# Editing a nanobody against an actinomycete beta-sandwich protein

The target is an LtfC/p132/Gp6 beta-sandwich domain-containing protein from Actinomycetes.

Target sequence: MTDIRRPTPTGNLNLPTVGDFTVSYEFSDGSDFPSAAELYFLIGRASGPQTRWDFTINGGVATLKIESEAVAQVKPQTPFWLMLGDLSTSPSTELEILTGRVKKVNANG

Starting nanobody, 125 residues: QVQLQESGGGLVQAGGSLRLSCTTSGFTDDFYSLSWFRQAPGEEREFVGEILVLYGLTRYADSVKGRFTISRDNAKNTFYLQMNSLKTEDTAVYYCARPRGYFDIDYDPEDYDPWGQGTQVTVSS

The predicted pose of the binder on its target:
Amino acid sequence: MTDIRRPTPTGNLNLPTVGDFTVSYEFSDGSDFPSAAELYFLIGRASGPQTRWDFTINGGVATLKIESEAVAQVKPQTPFWLMLGDLSTSPSTELEILTGRVKKVNANG
Amino acid sequence: QVQLQESGGGLVQAGGSLRLSCTTSGFTDDFYSLSWFRQAPGEEREFVGEILVLYGLTRYADSVKGRFTISRDNAKNTFYLQMNSLKTEDTAVYYCARPRGYFDIDYDPEDYDPWGQGTQVTVSS
């Protein structure tokens, strides 16, 4: 159970200006994700339309690939959240793992 | 005040392995994330990987994914960067860093404080 007095860790979502976006998460101790887990980005202001990008979870590794056309539509400085949900509970449990803003980076470095 | 110190750098042959350490001091609670960066001569600092301390979730830059892993020893206030299958392009000074405050929201080196002093990794062909 997360202590809600702690702020969500902050970071950026580095998206390429050209090309596909891929990212994988895994637990440092090698644990599997919960069997009814979902991991996803929410991108967009909470007060407006949001885009959801879902990871594919296989055991201990969650992998995401977003095609360049969809990546290109996300503007710099758009807020995002990385969410971990557990659908085995009623209501489902949702955790904010990381939050911040989109940064567009040059694919050449 | 909060301090970070890297160690474990050195000279290694391509294909080899090396483990870097980042020792933390002055921290009164878990900070929210710890990142590794590297800087080759004439280049800007480049993100390598990150651990979200509370949850233990890790992620890596594409250039090191599958070869590098980040872990933590809570008892020793130490983070590790295990580097396997090293390539000559991995040659760089490696730094650990913590996001500055709650308002640091990207990988821009200016958004991190503190930084360690760095440890040199040289991969020879």

The site lies mostly on strands, including target residues T10 to N14, F21 to F27 and E96 to T99, with nearby loops adding P9, S28 and F33. Numbering is sequential along each chain and follows no antibody scheme.

All structures and binding outcomes here are computed, not measured. Each variant is compared with its parent, the best design so far.

## G56P and L57Y

Is the G56P/L57Y variant better, worse or the same as the parent? Prediction: far worse.

In the parent's CDR2, G56 hydrogen-bonds through its backbone to target S28, and L57 nestles against target Y25, F27 and F33. The variant cannot be placed reliably. Proline may distort the backbone, or tyrosine may crowd the aromatic patch.

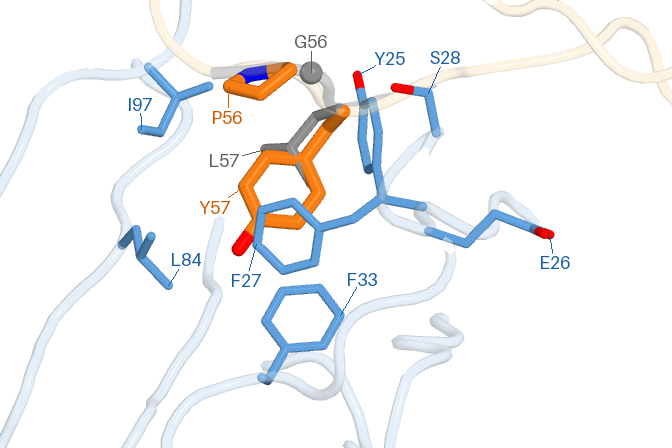
G56P and L57Y overlaid on the parent's pose near target Y25, F27 and S28, with old side chains gray, new ones orange and target residues blue. Here and below, any dashes link polar atoms that lie close in one sampled model; a bond that most other predictions lack is treated as absent in the text.

## Y55S and R59W

Might Y55S with R59W bind more poorly? Prediction: yes, far more poorly.

In the parent, Y55 rests against target L95 and I97, and R59 against target V23 and Y25. No dependable pose emerges for the variant, perhaps because serine gives up hydrophobic surface or tryptophan is too bulky.

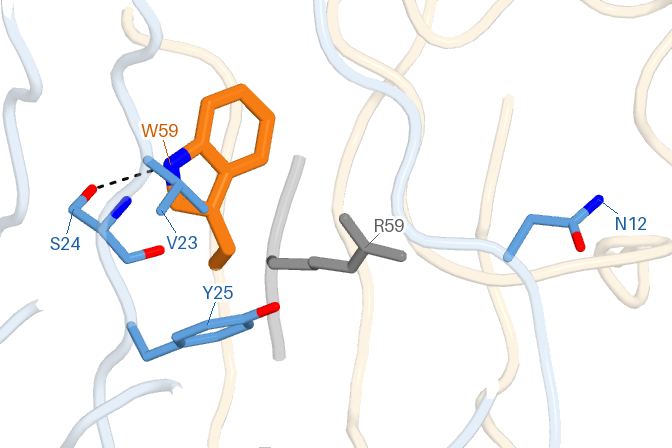
R59W near target V23 and Y25.

## Y32Q and S33H

Do Y32Q and S33H hurt binding? Prediction: no, it is essentially unchanged.

In CDR1, glutamine keeps tyrosine's contact with target P9, and histidine turns a glancing contact with target T10 into a hydrogen bond to its backbone. With no clear gain, the parent stays.

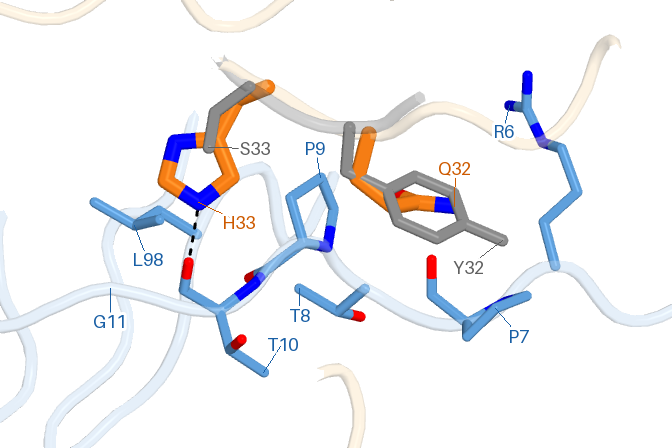
Y32Q and S33H near target P9 and T10.

## G56S and T58R

Are G56S and T58R harmful or helpful to the complex? Prediction: harmful.

Backbone pairing with target E26 and S28 survives, and arginine reaches the backbone of target F27 and S28. However, both positions give up an earlier hydrogen bond, the pose shifts, and binder L57 loses target F33. New packing elsewhere apparently cannot compensate.

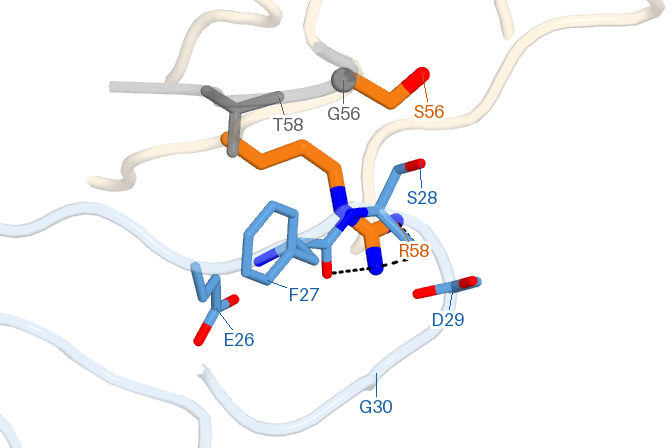
G56S and T58R along target E26 to S28.

## D30S and L57I

How do D30S and L57I look for binding? Prediction: poor, with a large decline.

Binder D30 only grazes target R6, whereas L57 occupies the aromatic patch. That makes isoleucine's different branching the likelier cause, though the variant's pose is too uncertain to tell.

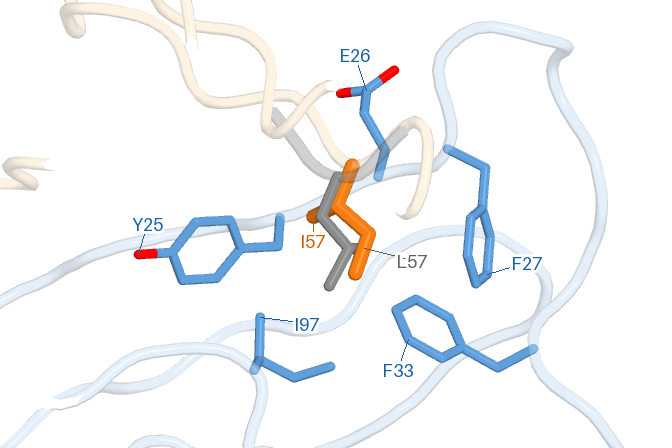
L57I near target Y25, F27 and F33.

## L57I and D104Q

Is L57I with D104Q better, worse or the same? Prediction: far worse.

Isoleucine keeps target Y25 and F27 but trades F33 for I97 as the pose shifts. In CDR3, position 104 gains only faint contact with target N12 and N14. Both L57I variants fare badly, suggesting that the patch demands shape as well as hydrophobicity.

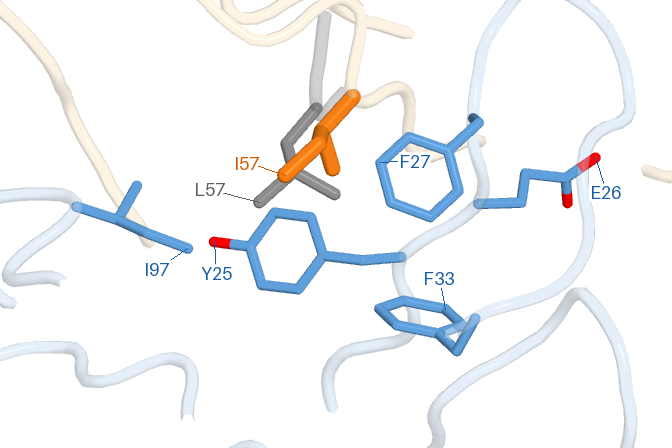
L57I among target Y25, F27, F33 and I97.

## L57F and I105P

Might L57F with I105P bind more poorly? Prediction: yes, poorer binding is expected.

Phenylalanine retains leucine's partners and adds target L39 and I97, but the pose moves. Position 105 swaps a light touch on target N12 for one on N14. The ring may be too large, or proline may constrain CDR3.

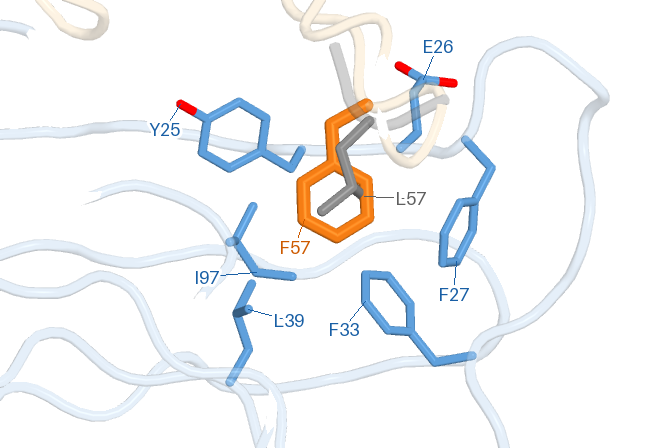
L57F among target Y25, F27, F33, L39 and I97.

## L57M and R59P

Do L57M and R59P hurt binding? Prediction: yes, severely.

Both original residues lean on target Y25, and the variant finds no convincing pose. Flexible methionine may fit less snugly, while proline could disturb the neighboring backbone pairing with target E26.

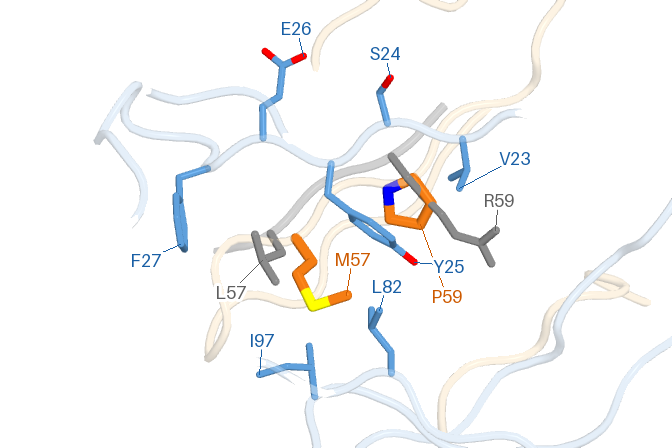
L57M and R59P overlaid on the parent's pose near target V23, Y25 and F27.

## F31N and Y102S

Are F31N and Y102S harmful or helpful? Prediction: helpful.

In CDR1, F31 has no stable partner, but asparagine hydrogen-bonds to the backbone of target P7 and sits against P9. Binder position 102 just brushes target T10 before and after. The new contacts may explain the gain, though a smaller residue at 102 could also help. Both edits carry forward.

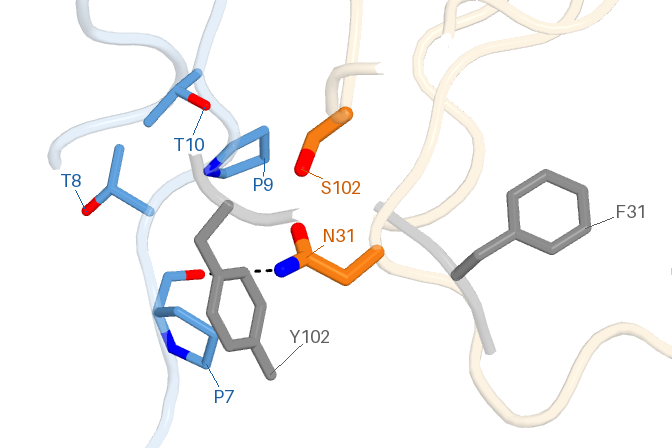
F31N and Y102S beside target P7 to T10.

## D106S and E110S

How do D106S and E110S look? Prediction: promising, as binding improves.

CDR3 position 106 exchanges a salt bridge with target K103 for a hydrogen bond to target N14. Position 110 has no lasting contact either way, and binder L52 loses target L98. These contacts do not readily explain the gain. This variant becomes the parent.

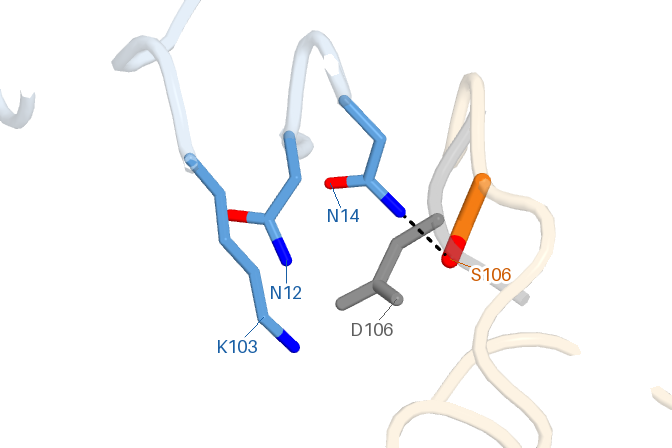
D106S near target N14 and K103.

## D29E and L57N

Is D29E with L57N better, worse or the same? Prediction: far worse.

Binder D29 makes no consistent contact, so suspicion falls on putting polar asparagine against the target's aromatic rings. The variant has no trustworthy pose to confirm this.

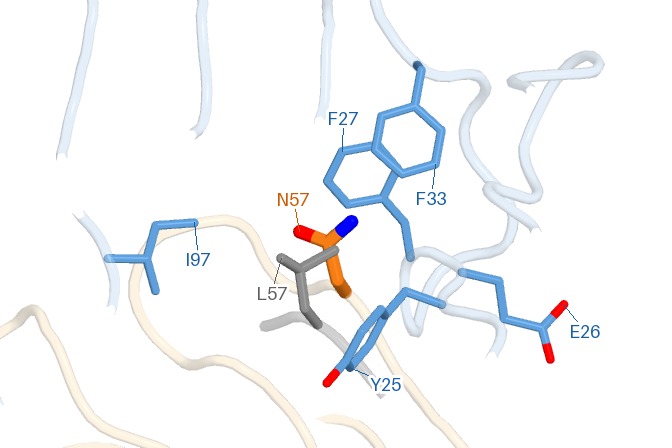
L57N near target Y25, F27 and F33.

## S106G and Y107S

Might S106G with Y107S bind more poorly? Prediction: no, it should bind better.

Glycine gives up the hydrogen bond to target N14, and serine replaces a ring that only skims target N14 and T22. Elsewhere, binder F103 gains packing against target T10 and G11, and binder L52 regains target L98. Smaller residues may let CDR3 settle closer. Both edits are kept.

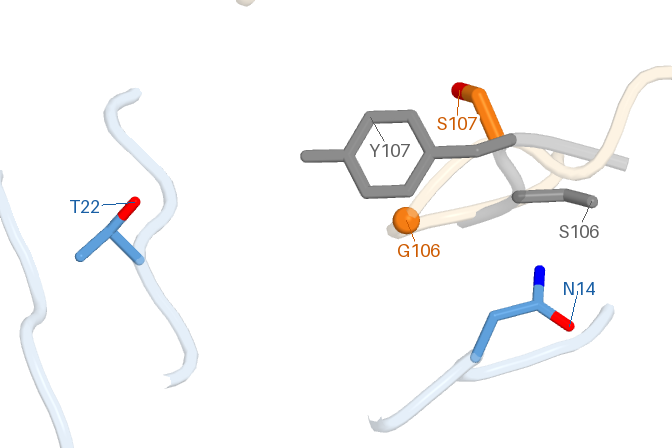
S106G and Y107S near target N14 and T22.

## Y55F and D111T

Do Y55F and D111T hurt binding? Prediction: yes, they do.

Without its hydroxyl, residue 55 loses a hydrogen bond to the backbone of target I97, and its ring trades target P9 for L95. Threonine at 111 forfeits a hydrogen bond to target N12 and a salt bridge with K103. Either edit could be responsible.

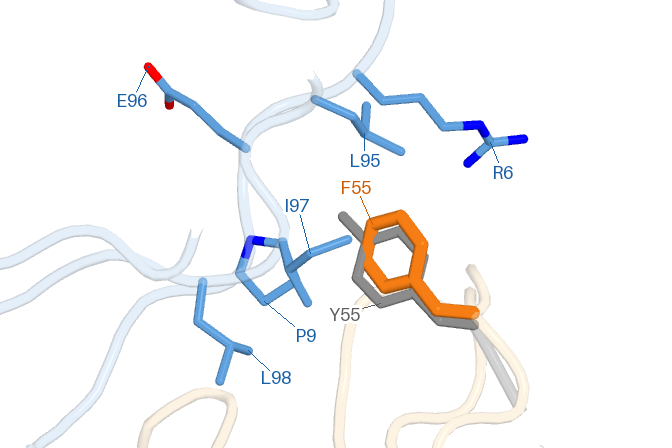
Y55F near target P9, L95 and I97.

## T58K and D111A

Are T58K and D111A harmful or helpful? Prediction: neither, roughly neutral.

Lysine preserves backbone pairing with target E26 but loses threonine's side-chain hydrogen bond. Alanine drops the bonds to target N12 and K103. Binder D111 thus seems dispensable, which points toward Y55F in the previous variant. The parent stays.

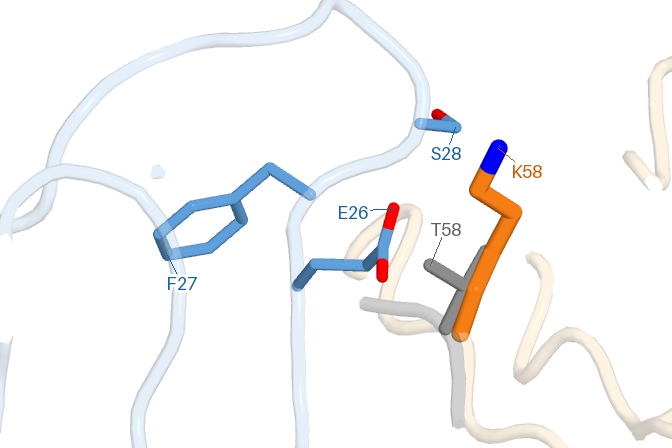
T58K beside target E26 to S28.

## L57H and D104G

How do L57H and D104G look? Prediction: poor, as binding deteriorates sharply.

Histidine brings polarity to the aromatic patch, and glycine removes a side chain that now hydrogen-bonds to target N12 and N14. Either might explain why the variant cannot be positioned with confidence.

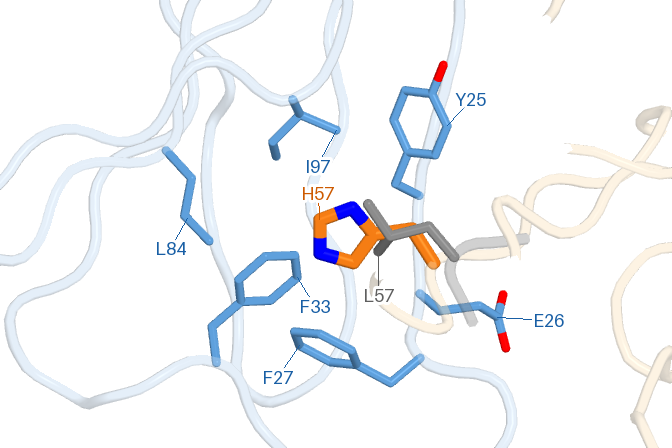
L57H near target Y25, F27 and F33.

## D104S and G106D

Is D104S with G106D better, worse or the same? Prediction: worse.

Serine keeps a hydrogen bond to target N14 but loses N12. Aspartate at 106 presses against target N14, which glycine hardly touches, and may cost the loop useful flexibility.

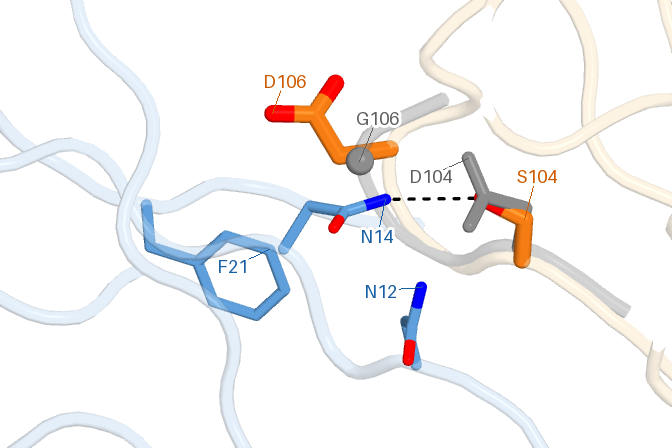
D104S and G106D near target N12 and N14.

## S102G and I105P

Might S102G with I105P bind more poorly? Prediction: yes, it should.

In this parent, S102 pairs backbones with target T10. Binder I105 does so with target N12 and N14 while tucking against L13, F21 and F41. Of these contacts, only a hydrogen bond to N14 survives. Proline lacks a backbone NH, a plausible cause, though glycine may also loosen the loop.

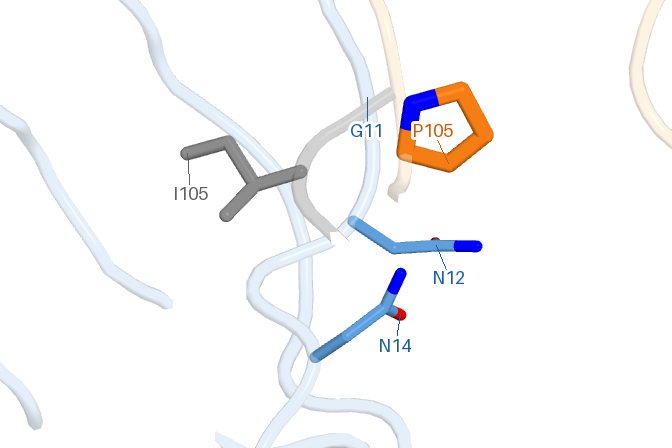
I105P near target G11, N12 and N14, with the parent overlaid on the new pose.

## Y55I and T58F

Do Y55I and T58F hurt binding? Prediction: yes, it weakens.

Isoleucine touches target I97 and L98 but loses P9 and the hydrogen bond to I97. Phenylalanine keeps backbone pairing with target E26, without threonine's extra bond. Since position 58 tolerates lysine, the missing tyrosine seems the likelier cause.

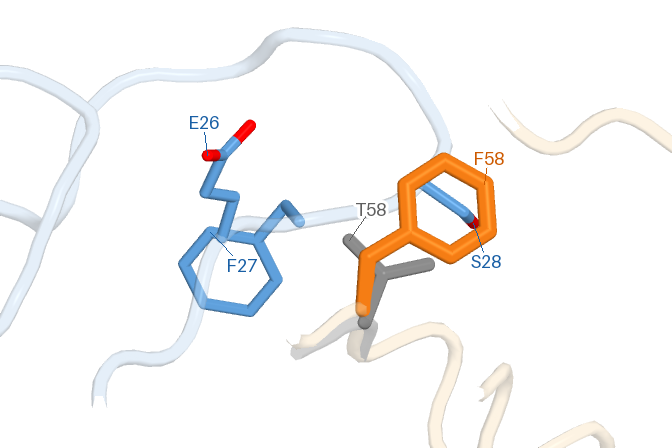
T58F beside target E26 to S28.

## D104S and D108S

Are D104S and D108S harmful or helpful? Prediction: roughly neutral.

Position 104 again loses target N12 and keeps N14, while position 108 remains peripheral. Binder D111 gains contacts with target N12 and N14, perhaps compensating. This suggests that G106D drives the earlier decline with D104S. Neither edit is kept.

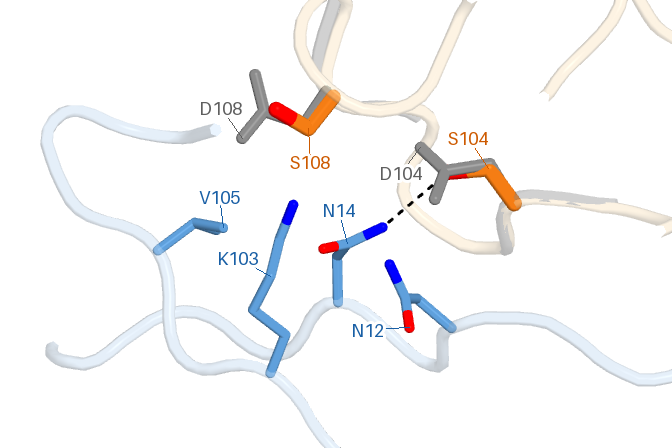
D104S and D108S near target N12, N14 and K103.

## The final design

The best design carries F31N, Y102S, D106G (by way of serine), Y107S and E110S. It is predicted to bind far better than the start, with a confidently modelled interface.

Final sequence: QVQLQESGGGLVQAGGSLRLSCTTSGFTDDNYSLSWFRQAPGEEREFVGEILVLYGLTRYADSVKGRFTISRDNAKNTFYLQMNSLKTEDTAVYYCARPRGSFDIGSDPSDYDPWGQGTQVTVSS

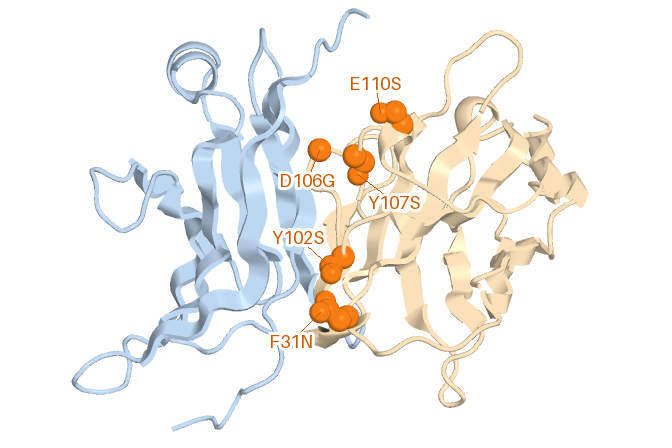
The final complex, with the target pale blue, the binder pale orange and side chains that differ from the start as orange spheres.

## What this target wants from a binder

The predictions favor backbone pairing in two places: binder G56 and T58 with target S28 and E26, and binder S102 and I105 with target T10, N12 and N14.

Hydrophobic side chains support both. The favored CDR2 has leucine at 57 against target Y25, F27 and F33, and tyrosine at 55 bonding to the backbone of target I97. In CDR3, F103 covers target P9, F80 and L98, and I105 meets target L13, F21 and F41. Around these anchors, the predictions favor asparagine at binder position 31 and small residues at 102, 106, 107 and 110. The binder's charges at 104, 108 and 111 appear negotiable.

Because the edits come in pairs, individual effects remain inferences. Still, the predictions argue against replacing binder L57 or Y55, and against putting proline in or beside either paired stretch.